Mutating a minibinder against holo-[acyl-carrier-protein] synthase

The target is holo-[acyl-carrier-protein] synthase from an unclassified Zixibacteria bacterium.

Target sequence: MAKAKNSIGIDLVEVSKIQASHKRFGRRFLAKVLTKGEMAYCRRKRNFYQSISVRFAAKEAFKKALSIYWAKSISWQEVEVTVNKNKVPELKLSPRLRRILGNKQIALSLSHTENFAVAVVLISSIHNS

Starting binder sequence: NNNKMAKFQKILDPAAKLLLSEVAEYKKANPDEDEPEIGDDDDDFLSPVLKRDKYVQLIQKRVRPKALKLVNEIQKQ

This is the structural model for those sequences.
């Protein structure tokens, strides 16, 4: 048995709550949750609030998955959902978080309906020597 | 390792869809269950979205071990 474990974090959020928070608090809410790159991406999408909601859920799911390795707080800005050339979402981490996780790898799944957004994050520990 | 990460992705997608299905079924069966309203305080704008209703927490607790079991089986390959 490897000394390190796989860790899965899951988060599901109601899209209407994200939309209501943006309506009430405006730019402050979005700037708190999203990086500038994520904002630019979400602004181009027809499903704007679903795109925001899955990113919110992804960062929450990541925090939950991270917790067995690092229990301290992290900033929303330290985790960025990016989309690669094949339209697959990935997590980009701040240098600090990357150092904490070392060579561990991250898998991410995002999905939504009109009303709900979900993220599942796996942090996979490569068996080290 | 890239092969294993791709296989993990194929497990995570069904897990996410199972979560959506389970929540939808629960909401249908329990339409009266309340969720916290968004707070009135400017500094508290994340708190309502950060809180999850108990049913969401319970469903996540049920789905997570199933997904982890599948990931661990692939890891052994």
């Amino acid at each position: 048995m490897a000394k390190a474990k796989n860790s899965i974090g899951i988060d599901l959020v109601e899209v209407s709550k994200i939309q209501a928070s943006h309506k009430r608090f405006g730019r402050r809410f979005l700037a708190k949750v999203l990086t500038k790159g994520e904002m630019a991406y979400c602004r181009r999408k027809r499903n704007f609030y679903q795109s925001i909601s899955v990113r919110f859920a992804a960062k929450e799911a990541f925090k939950k998955a991270l917790s067995i390795y690092w229990a301290k707080s992290i900033s929303w800005q330290e985790v960025e959902v990016t989309v690669n050339k094949n339209k697959v979402p990935e997590l980009k981490l701040s240098p600090r978080l990357r150092r904490i996780l070392g060579n561990k790898q991250i898998a991410l799944s995002l999905s939504h309906t009109e009303n709900f957004a979900v993220a599942v994050v796996l942090i996979s520990s490569i068996h080290n020597s | 390792n890239n092969n294993k990460m791709a296989k993990f992705q194929k497990i995570l997608d069904p897990a996410a869809k199972l979560l959506l299905s389970e929540v939808a079924e629960y909401k249908k069966a329990n339409p009266d269950e309340d969720e916290p309203e968004i707070g009135d305080d400017d500094d508290d704008f994340l708190s309502p979205v950060l809180k999850r209703d108990k049913y969401v927490q319970l469903i996540q607790k049920r789905v997570r071990p199933k997904a982890l079991k599948l990931v661990n089986e692939i890891q052994k390959q």

All structures and binding changes here come from a computer model judging predicted interfaces, and none is measured.

The first variant combines Asp40Tyr, Leu68Lys and Gln75Ile. The binder's loop residue Asp40 forms a salt bridge with target Arg24, while in its second helix Leu68 lies against target Asn6 and Ile8, and Gln75 hydrogen-bonds to target Ser124. Predicted affinity falls, so the starting design remains the parent sequence. The model cannot place this variant reliably, leaving it unclear whether the lost polar groups or the added charge matter more.

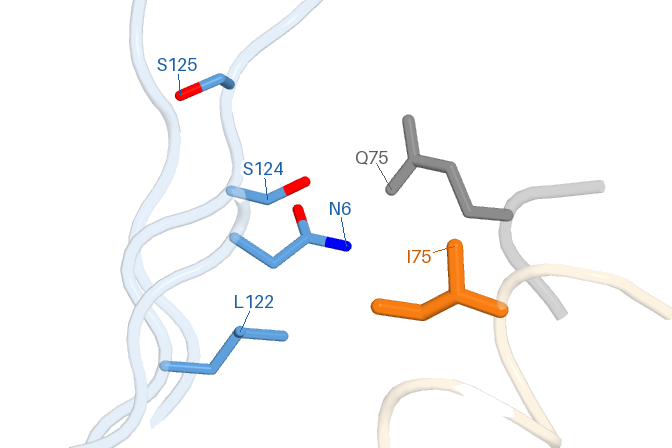
Gln75Ile laid onto the earlier pose, with the old side chain gray, the new one orange and target Asn6, Leu122, Ser124 and Ser125 blue. In every panel, a dashed line is a polar contact in that particular model; the text follows the consensus of the predictions, so the two can differ.

Next come Gln9Trp and Asp42Leu. Gln9, in the binder's first helix, hydrogen-bonds to the backbone of target Leu108, and Asp42 only grazes target Arg28. The pair is predicted to be very harmful and is dropped. No dependable pose emerges, but tryptophan may be a poor substitute for a slim amide beside a target strand.

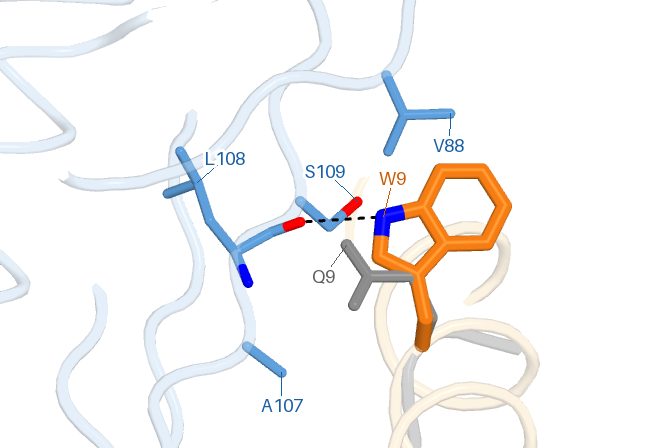
Gln9Trp near target Ala107, Leu108 and Ser109.

Gln9Asn alters the same backbone-binding residue, together with Leu12Phe. The binder's Leu12 rests on target Ala107, Leu108, Val120 and Leu122. Predicted affinity is far lower, and the parent sequence stays. The pose is again uncertain. Asparagine may be too short to reach the backbone, or phenylalanine too bulky for this patch.

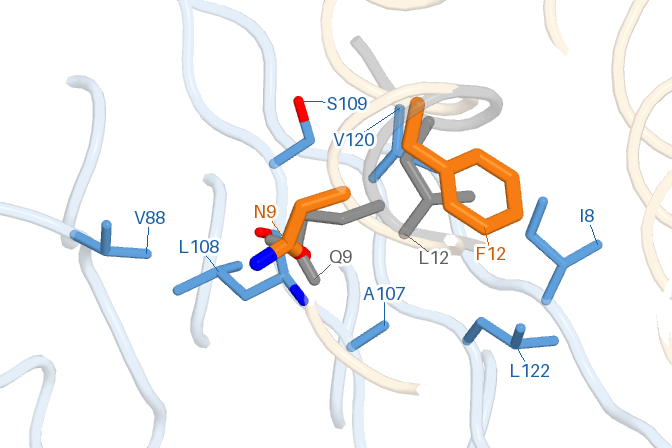
Leu12Phe and Gln9Asn with target Ala107, Leu108, Val120 and Leu122.

Leu20Ile and Arg64His touch both helices. Leu20 covers target Ser111, His112, Thr113, Phe116 and Val118, while Arg64 hydrogen-bonds to the backbone of target Ile8 and leans on Ile8 and Ile10. This variant is expected to reduce affinity and is not kept. His64 preserves the arginine's contacts, but Ile20 loses Ser111. Isoleucine branches closer to the backbone and may fit less well, though its effect is not isolated.

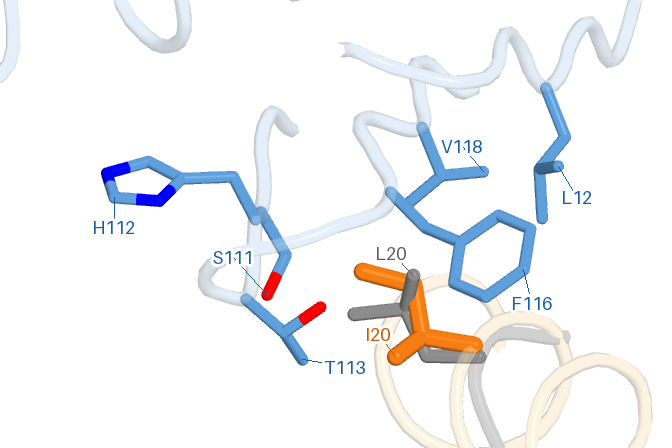
Leu20Ile among target Ser111, His112, Thr113, Phe116 and Val118.

Another variant carries Gln9Phe, Arg52Leu and Val56Ser. Gln9 holds the target's Leu108 backbone, and Val56 touches target Leu12. Arg52, in the loop, makes a salt bridge with target Asp11 and a hydrogen bond to the target's Leu12 backbone. The combination is predicted to impair binding severely and is discarded. There is no trustworthy pose to inspect, but neither phenylalanine nor leucine can supply the polar bonds it replaces.

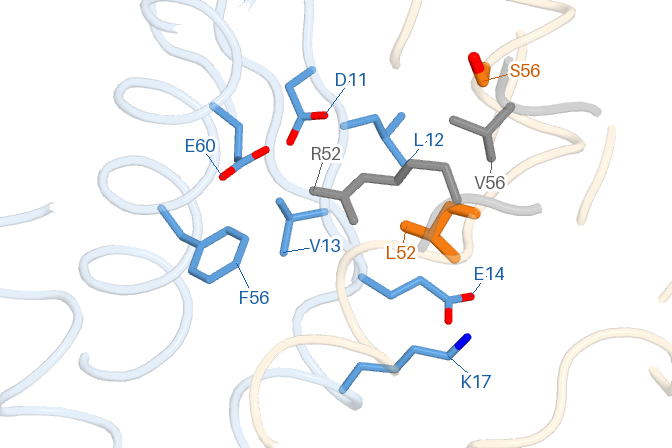
Arg52Leu and Val56Ser near target Asp11, Leu12 and Val13.

Ala24Ile enlarges a first-helix residue that has no lasting target contact. Its companion, Phe45Pro, replaces a loop ring lying on target Phe25, Arg28, Phe29 and Lys32. Predicted affinity rises, and this becomes the parent sequence. Ile24 reaches target Phe116, while Pro45 keeps Phe25 and Lys32. Extra nonpolar contact could explain the gain, as could a loop stiffened by proline.

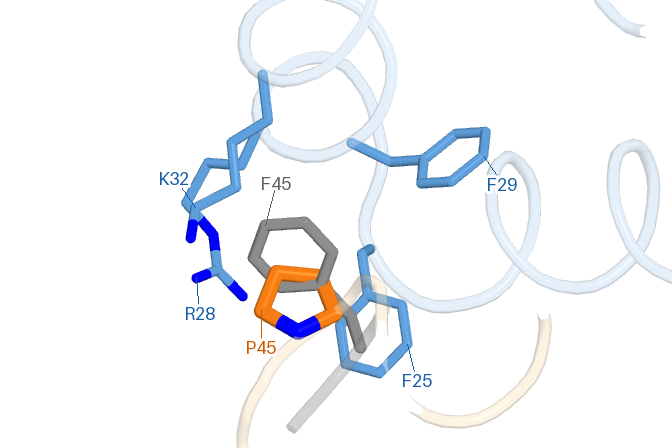
Phe45Pro beside target Phe25, Arg28, Phe29 and Lys32.

Glu35Asp and Val49Ile are both in the loop. Glu35 now has no stable partner, and Val49 sits against target Lys17, Ile18 and Phe56. Together they are predicted to be harmful, and neither is retained. Ile49 extends to target Ser21 and Phe29, but Asp35 lies near target Glu14. Repulsion between those acids may outweigh the added packing.

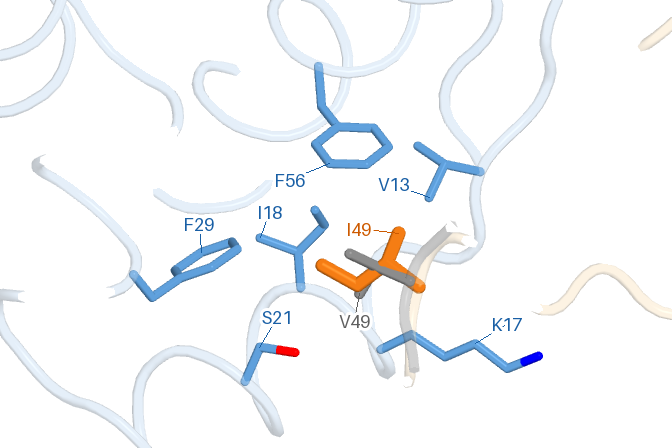
Val49Ile with target Lys17, Ile18, Ser21, Phe29 and Phe56.

Asn1Ser and Gln75Ala alter the binder's ends. Asn1 brushes target Asn128, and Gln75 in this parent sequence hydrogen-bonds to target Asn6 and touches Ile126. Predicted affinity is essentially unchanged, so the parent sequence stands. Ala75 only skims Asn6, suggesting that the glutamine's hydrogen bond contributes little.

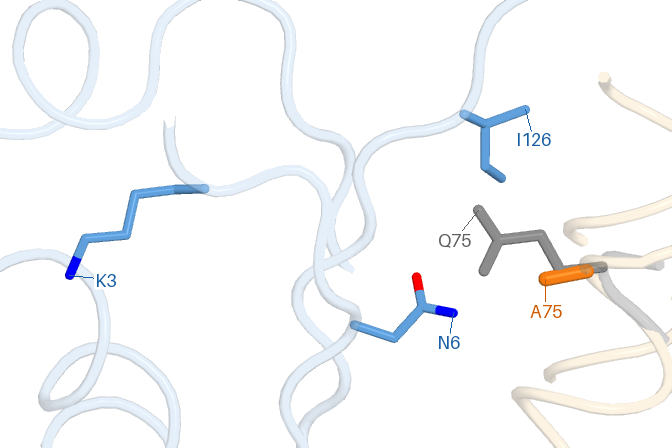
Gln75Ala near target Lys3, Asn6 and Ile126.

Asp40Pro, Val49Ile and Leu50Gln are tried together. Asp40 has no persistent contact at this stage, Val49 meets target Lys17, Ile18 and Phe56, and Leu50 lightly touches target Phe56, Glu60 and Trp76. Predicted affinity falls sharply, and the variant is set aside. The pose shifts: Pro40 lands on target Phe25, while Ile49 and Gln50 hold no steady contact. The new proline may redirect the loop.

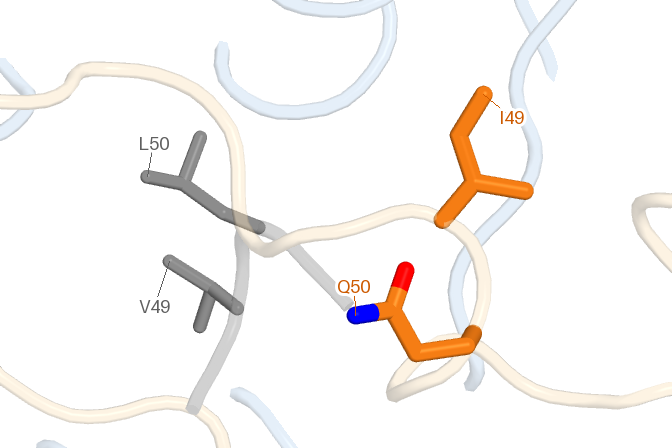
Val49Ile and Leu50Gln, with the old binder laid onto the new pose and no target residue close enough to draw.

Asn1Ser and Leu20Ile return alongside Pro45Met. Asn1 is barely engaged, Leu20 spans the target patch from Ser111 to Val118, and Pro45 contacts target Phe25 and Lys32. The set is expected to reduce affinity and goes no further. Met45 adds target Arg28 and Phe29, but Ile20 loses Phe116. Both variants containing Ile20 give up part of leucine's footprint, which hints that side-chain shape matters here.

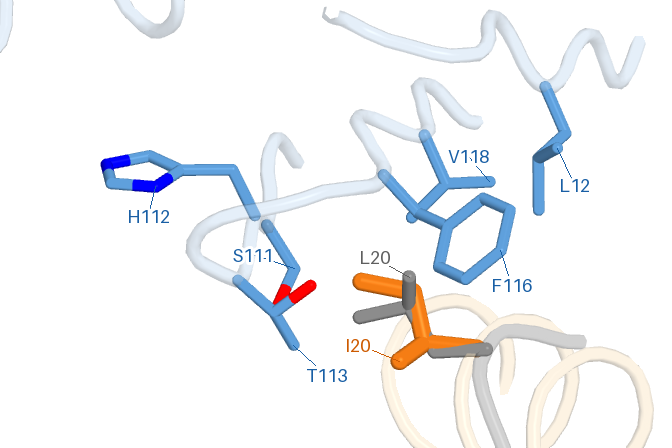
Leu20Ile with target Ser111, Thr113, Phe116 and Val118.

Arg64Lys and Leu68Phe lie a helical turn apart. Arg64 binds the target's Ile8 backbone and touches Ile8 and Ile10, while Leu68 contacts target Asn6 and Ile8. The pair is predicted to be harmless but brings no gain, so it is not adopted. The binder's Lys64 keeps only Ile10, and Phe68 only Ile8. The backbone bond may be dispensable, or offset by a new salt bridge from binder Arg52 to target Glu60.

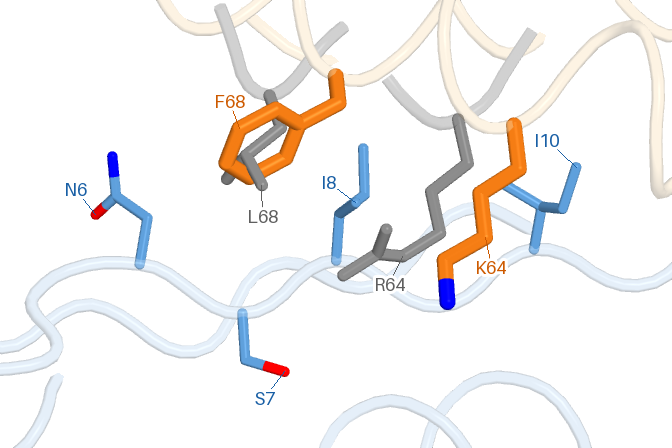
Arg64Lys and Leu68Phe beside target Asn6, Ile8 and Ile10.

Pro45Met is now paired with Gln60Leu. Pro45 rests on target Phe25 and Lys32, and the binder's Gln60 hydrogen-bonds to the backbone of target Leu12. Predicted affinity holds level, and the parent sequence is unchanged. Met45 again adds target Arg28 and Phe29, while Leu60 settles against target Ile10 and Asp11. Packing may compensate for the missing hydrogen bond.

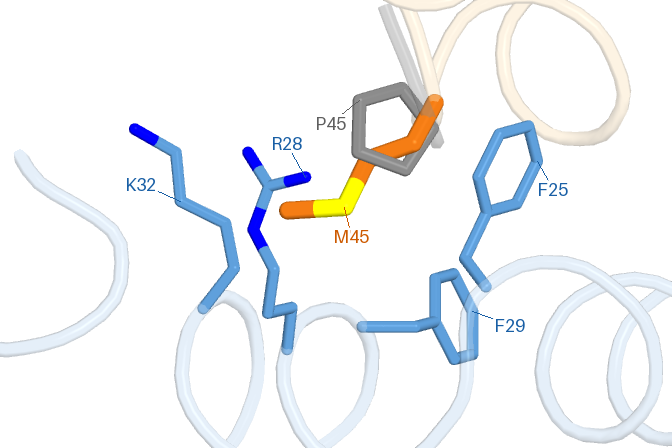
Pro45Met against target Phe25, Arg28, Phe29 and Lys32.

Asp44Gly, Arg52Gln and Gln75Ala each replace a polar side chain. Asp44 forms a salt bridge with target Lys32, Arg52 forms one with target Asp11, and Gln75 bonds to target Asn6. Predicted affinity is much lower, and the variant is rejected. Gln52 still hydrogen-bonds to target Asp11 and the Leu12 backbone, but both salt bridges are gone. Since Ala75 appeared tolerated earlier, the lost charges or a floppier glycine-containing loop are likelier causes.

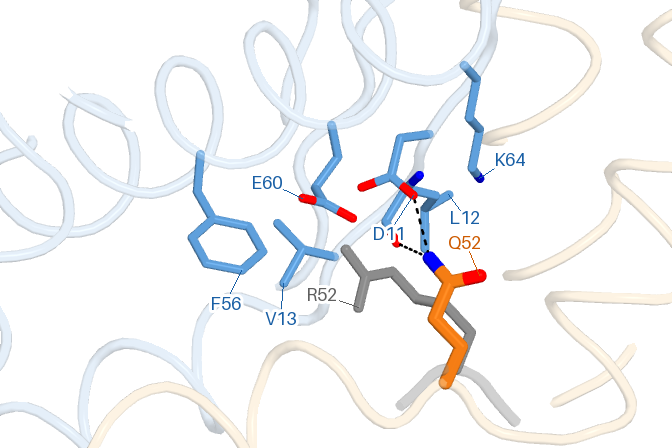
Arg52Gln near target Asp11, Leu12 and Val13.

The next variant has Glu35Tyr, Pro45Trp and Tyr55Ser. Glu35 has no fixed partner, Pro45 touches target Phe25 and Lys32, and Tyr55 grazes target Phe116. These mutations are predicted to impair binding greatly and are left behind. Trp45 covers more of the target, yet binder Asp53 loses its salt bridge to target Lys17 and binder Gln60 loses its backbone bond. The disturbance seems to spread, with no clear single source.

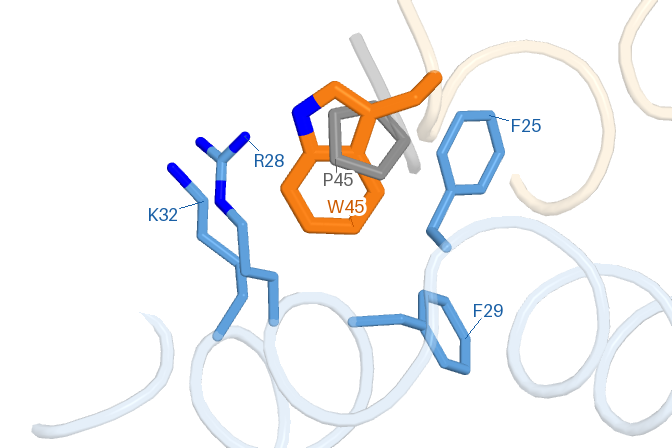
Pro45Trp beside target Phe25, Arg28, Phe29 and Lys32.

Met5Leu and Leu46Gln affect separate patches. Met5, in the first helix, contacts target Gln105 and Ala107, while Leu46 nestles against target Phe29, Lys32 and Trp76. Predicted affinity drops steeply, so the parent sequence is kept. Leu5 no longer reaches Ala107, and Gln46 hydrogen-bonds to Trp76 but loses Phe29. These modest contact changes do not readily explain so large a drop.

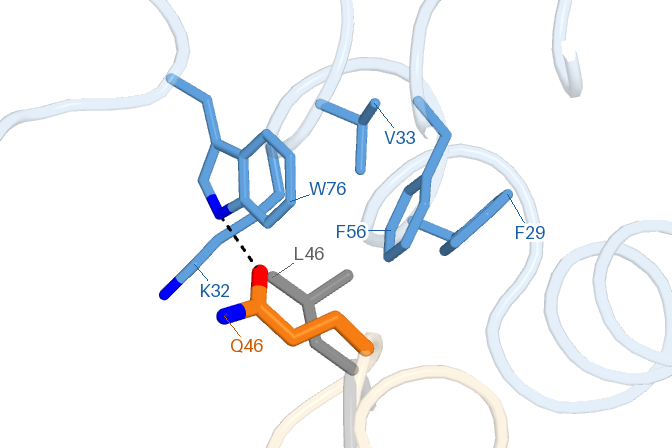
Leu46Gln among target Phe29, Lys32 and Trp76.

Glu35Val, Leu50Val and Val56Gln follow. Glu35 is unengaged, Leu50 skims target Phe56, Glu60 and Trp76, and Val56 lies on target Leu12. The variant is predicted to be very harmful and is not carried forward. Val35 and Val50 make little or no contact. Gln56 hydrogen-bonds to target Asp11, Lys64 and the Leu12 backbone, while binder Arg52 loses its salt bridge to Asp11. The glutamine may be competing with a more valuable partner.

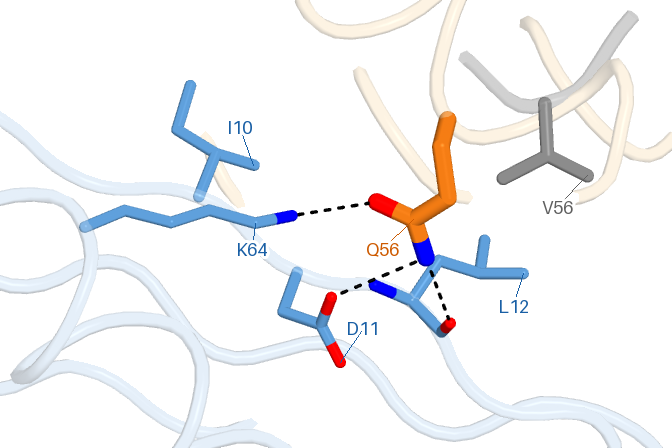
Val56Gln near target Asp11, Leu12 and Lys64.

Val49Ile and Leu50Gln reappear with Pro65Asp. Val49 contacts target Lys17, Ile18 and Phe56, Leu50 brushes target Phe56, Glu60 and Trp76, and Pro65 sits in the second helix without a regular target contact. The combination is expected to enhance affinity and becomes the parent sequence. Ile49 adds target Ser21 and Phe29, and Gln50 lies on Phe56 while hydrogen-bonding to Glu60. Asp65 stays clear of the target, though removing proline may steady the helix. The same loop pair fared badly with Asp40Pro, so the accompanying mutation evidently matters.

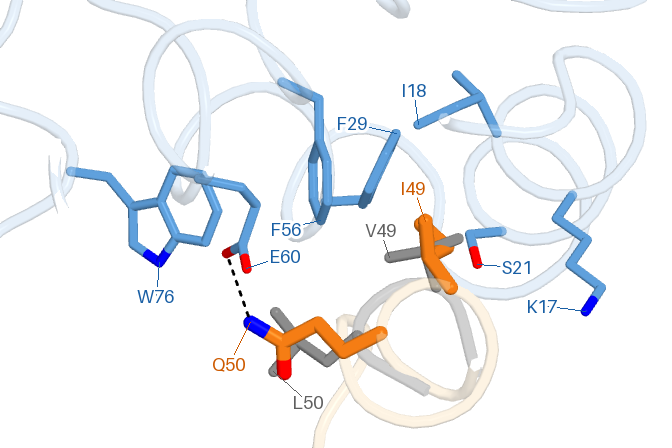
Val49Ile and Leu50Gln with target Ile18, Ser21, Phe29, Phe56 and Glu60.

Leu46Ser is combined with Gln75Ala. Leu46 touches target Phe29, Lys32 and Trp76, and Gln75 now bonds to the backbone of target Ser125. Predicted affinity barely moves, and the parent sequence stays. Ala75 only grazes target Asn6. Ser46 contacts target Phe56 and Trp76, and binder Asp44 gains a salt bridge with target Lys32. Leucine is apparently optional here, perhaps because Ile49 now covers Phe29.

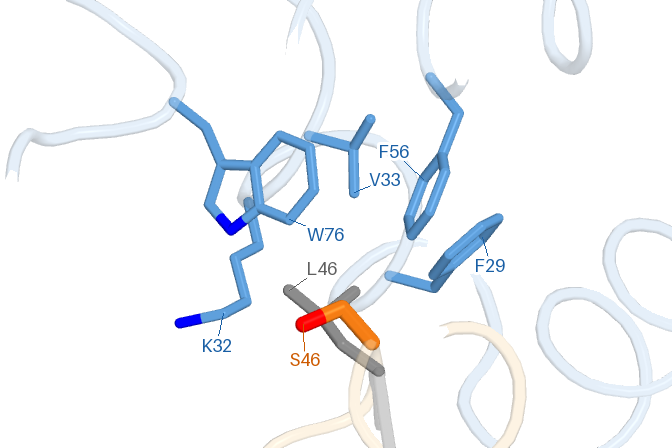
Leu46Ser near target Phe29, Phe56 and Trp76.

The best design carries Ala24Ile, Phe45Pro, Val49Ile, Leu50Gln and Pro65Asp. Its interface is confidently modelled, and its predicted affinity is far higher than at the start.

Final binder sequence: NNNKMAKFQKILDPAAKLLLSEVIEYKKANPDEDEPEIGDDDDDPLSPIQKRDKYVQLIQKRVRDKALKLVNEIQKQ

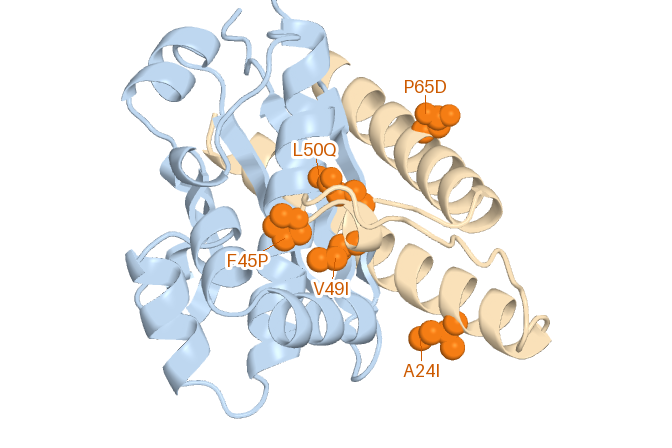
The final complex, with the target pale blue, the binder pale orange and the mutated side chains as orange spheres.

Because every variant changes several residues, the lessons for single positions are inferences. The predictions favor a first helix that lays nonpolar side chains across the target's strands: Met5 and Leu12 around target Ala107, and Leu19, Leu20, Val23 and Ile24 around target Phe116 and Val118. They also favor keeping Gln9 for its bond to the target's Leu108 backbone.

In the binder's loop, the preferred set is Pro45 by target Phe25, Ile49 among target Ile18, Phe29 and Phe56, Gln50 bonded to target Glu60, and a positively charged Arg52 paired with target Asp11. The second helix follows the target strand from Asn6 to Leu12, with a small nonpolar Val56 and more latitude at binder positions 60, 64, 68 and 75.

The predictions argue against replacing Gln9 or Arg52, putting isoleucine at position 20, placing proline at position 40, or bringing an acid close to target Glu14. Extra contacts alone do not ensure a predicted gain, especially when they come at the expense of the salt bridge to target Asp11.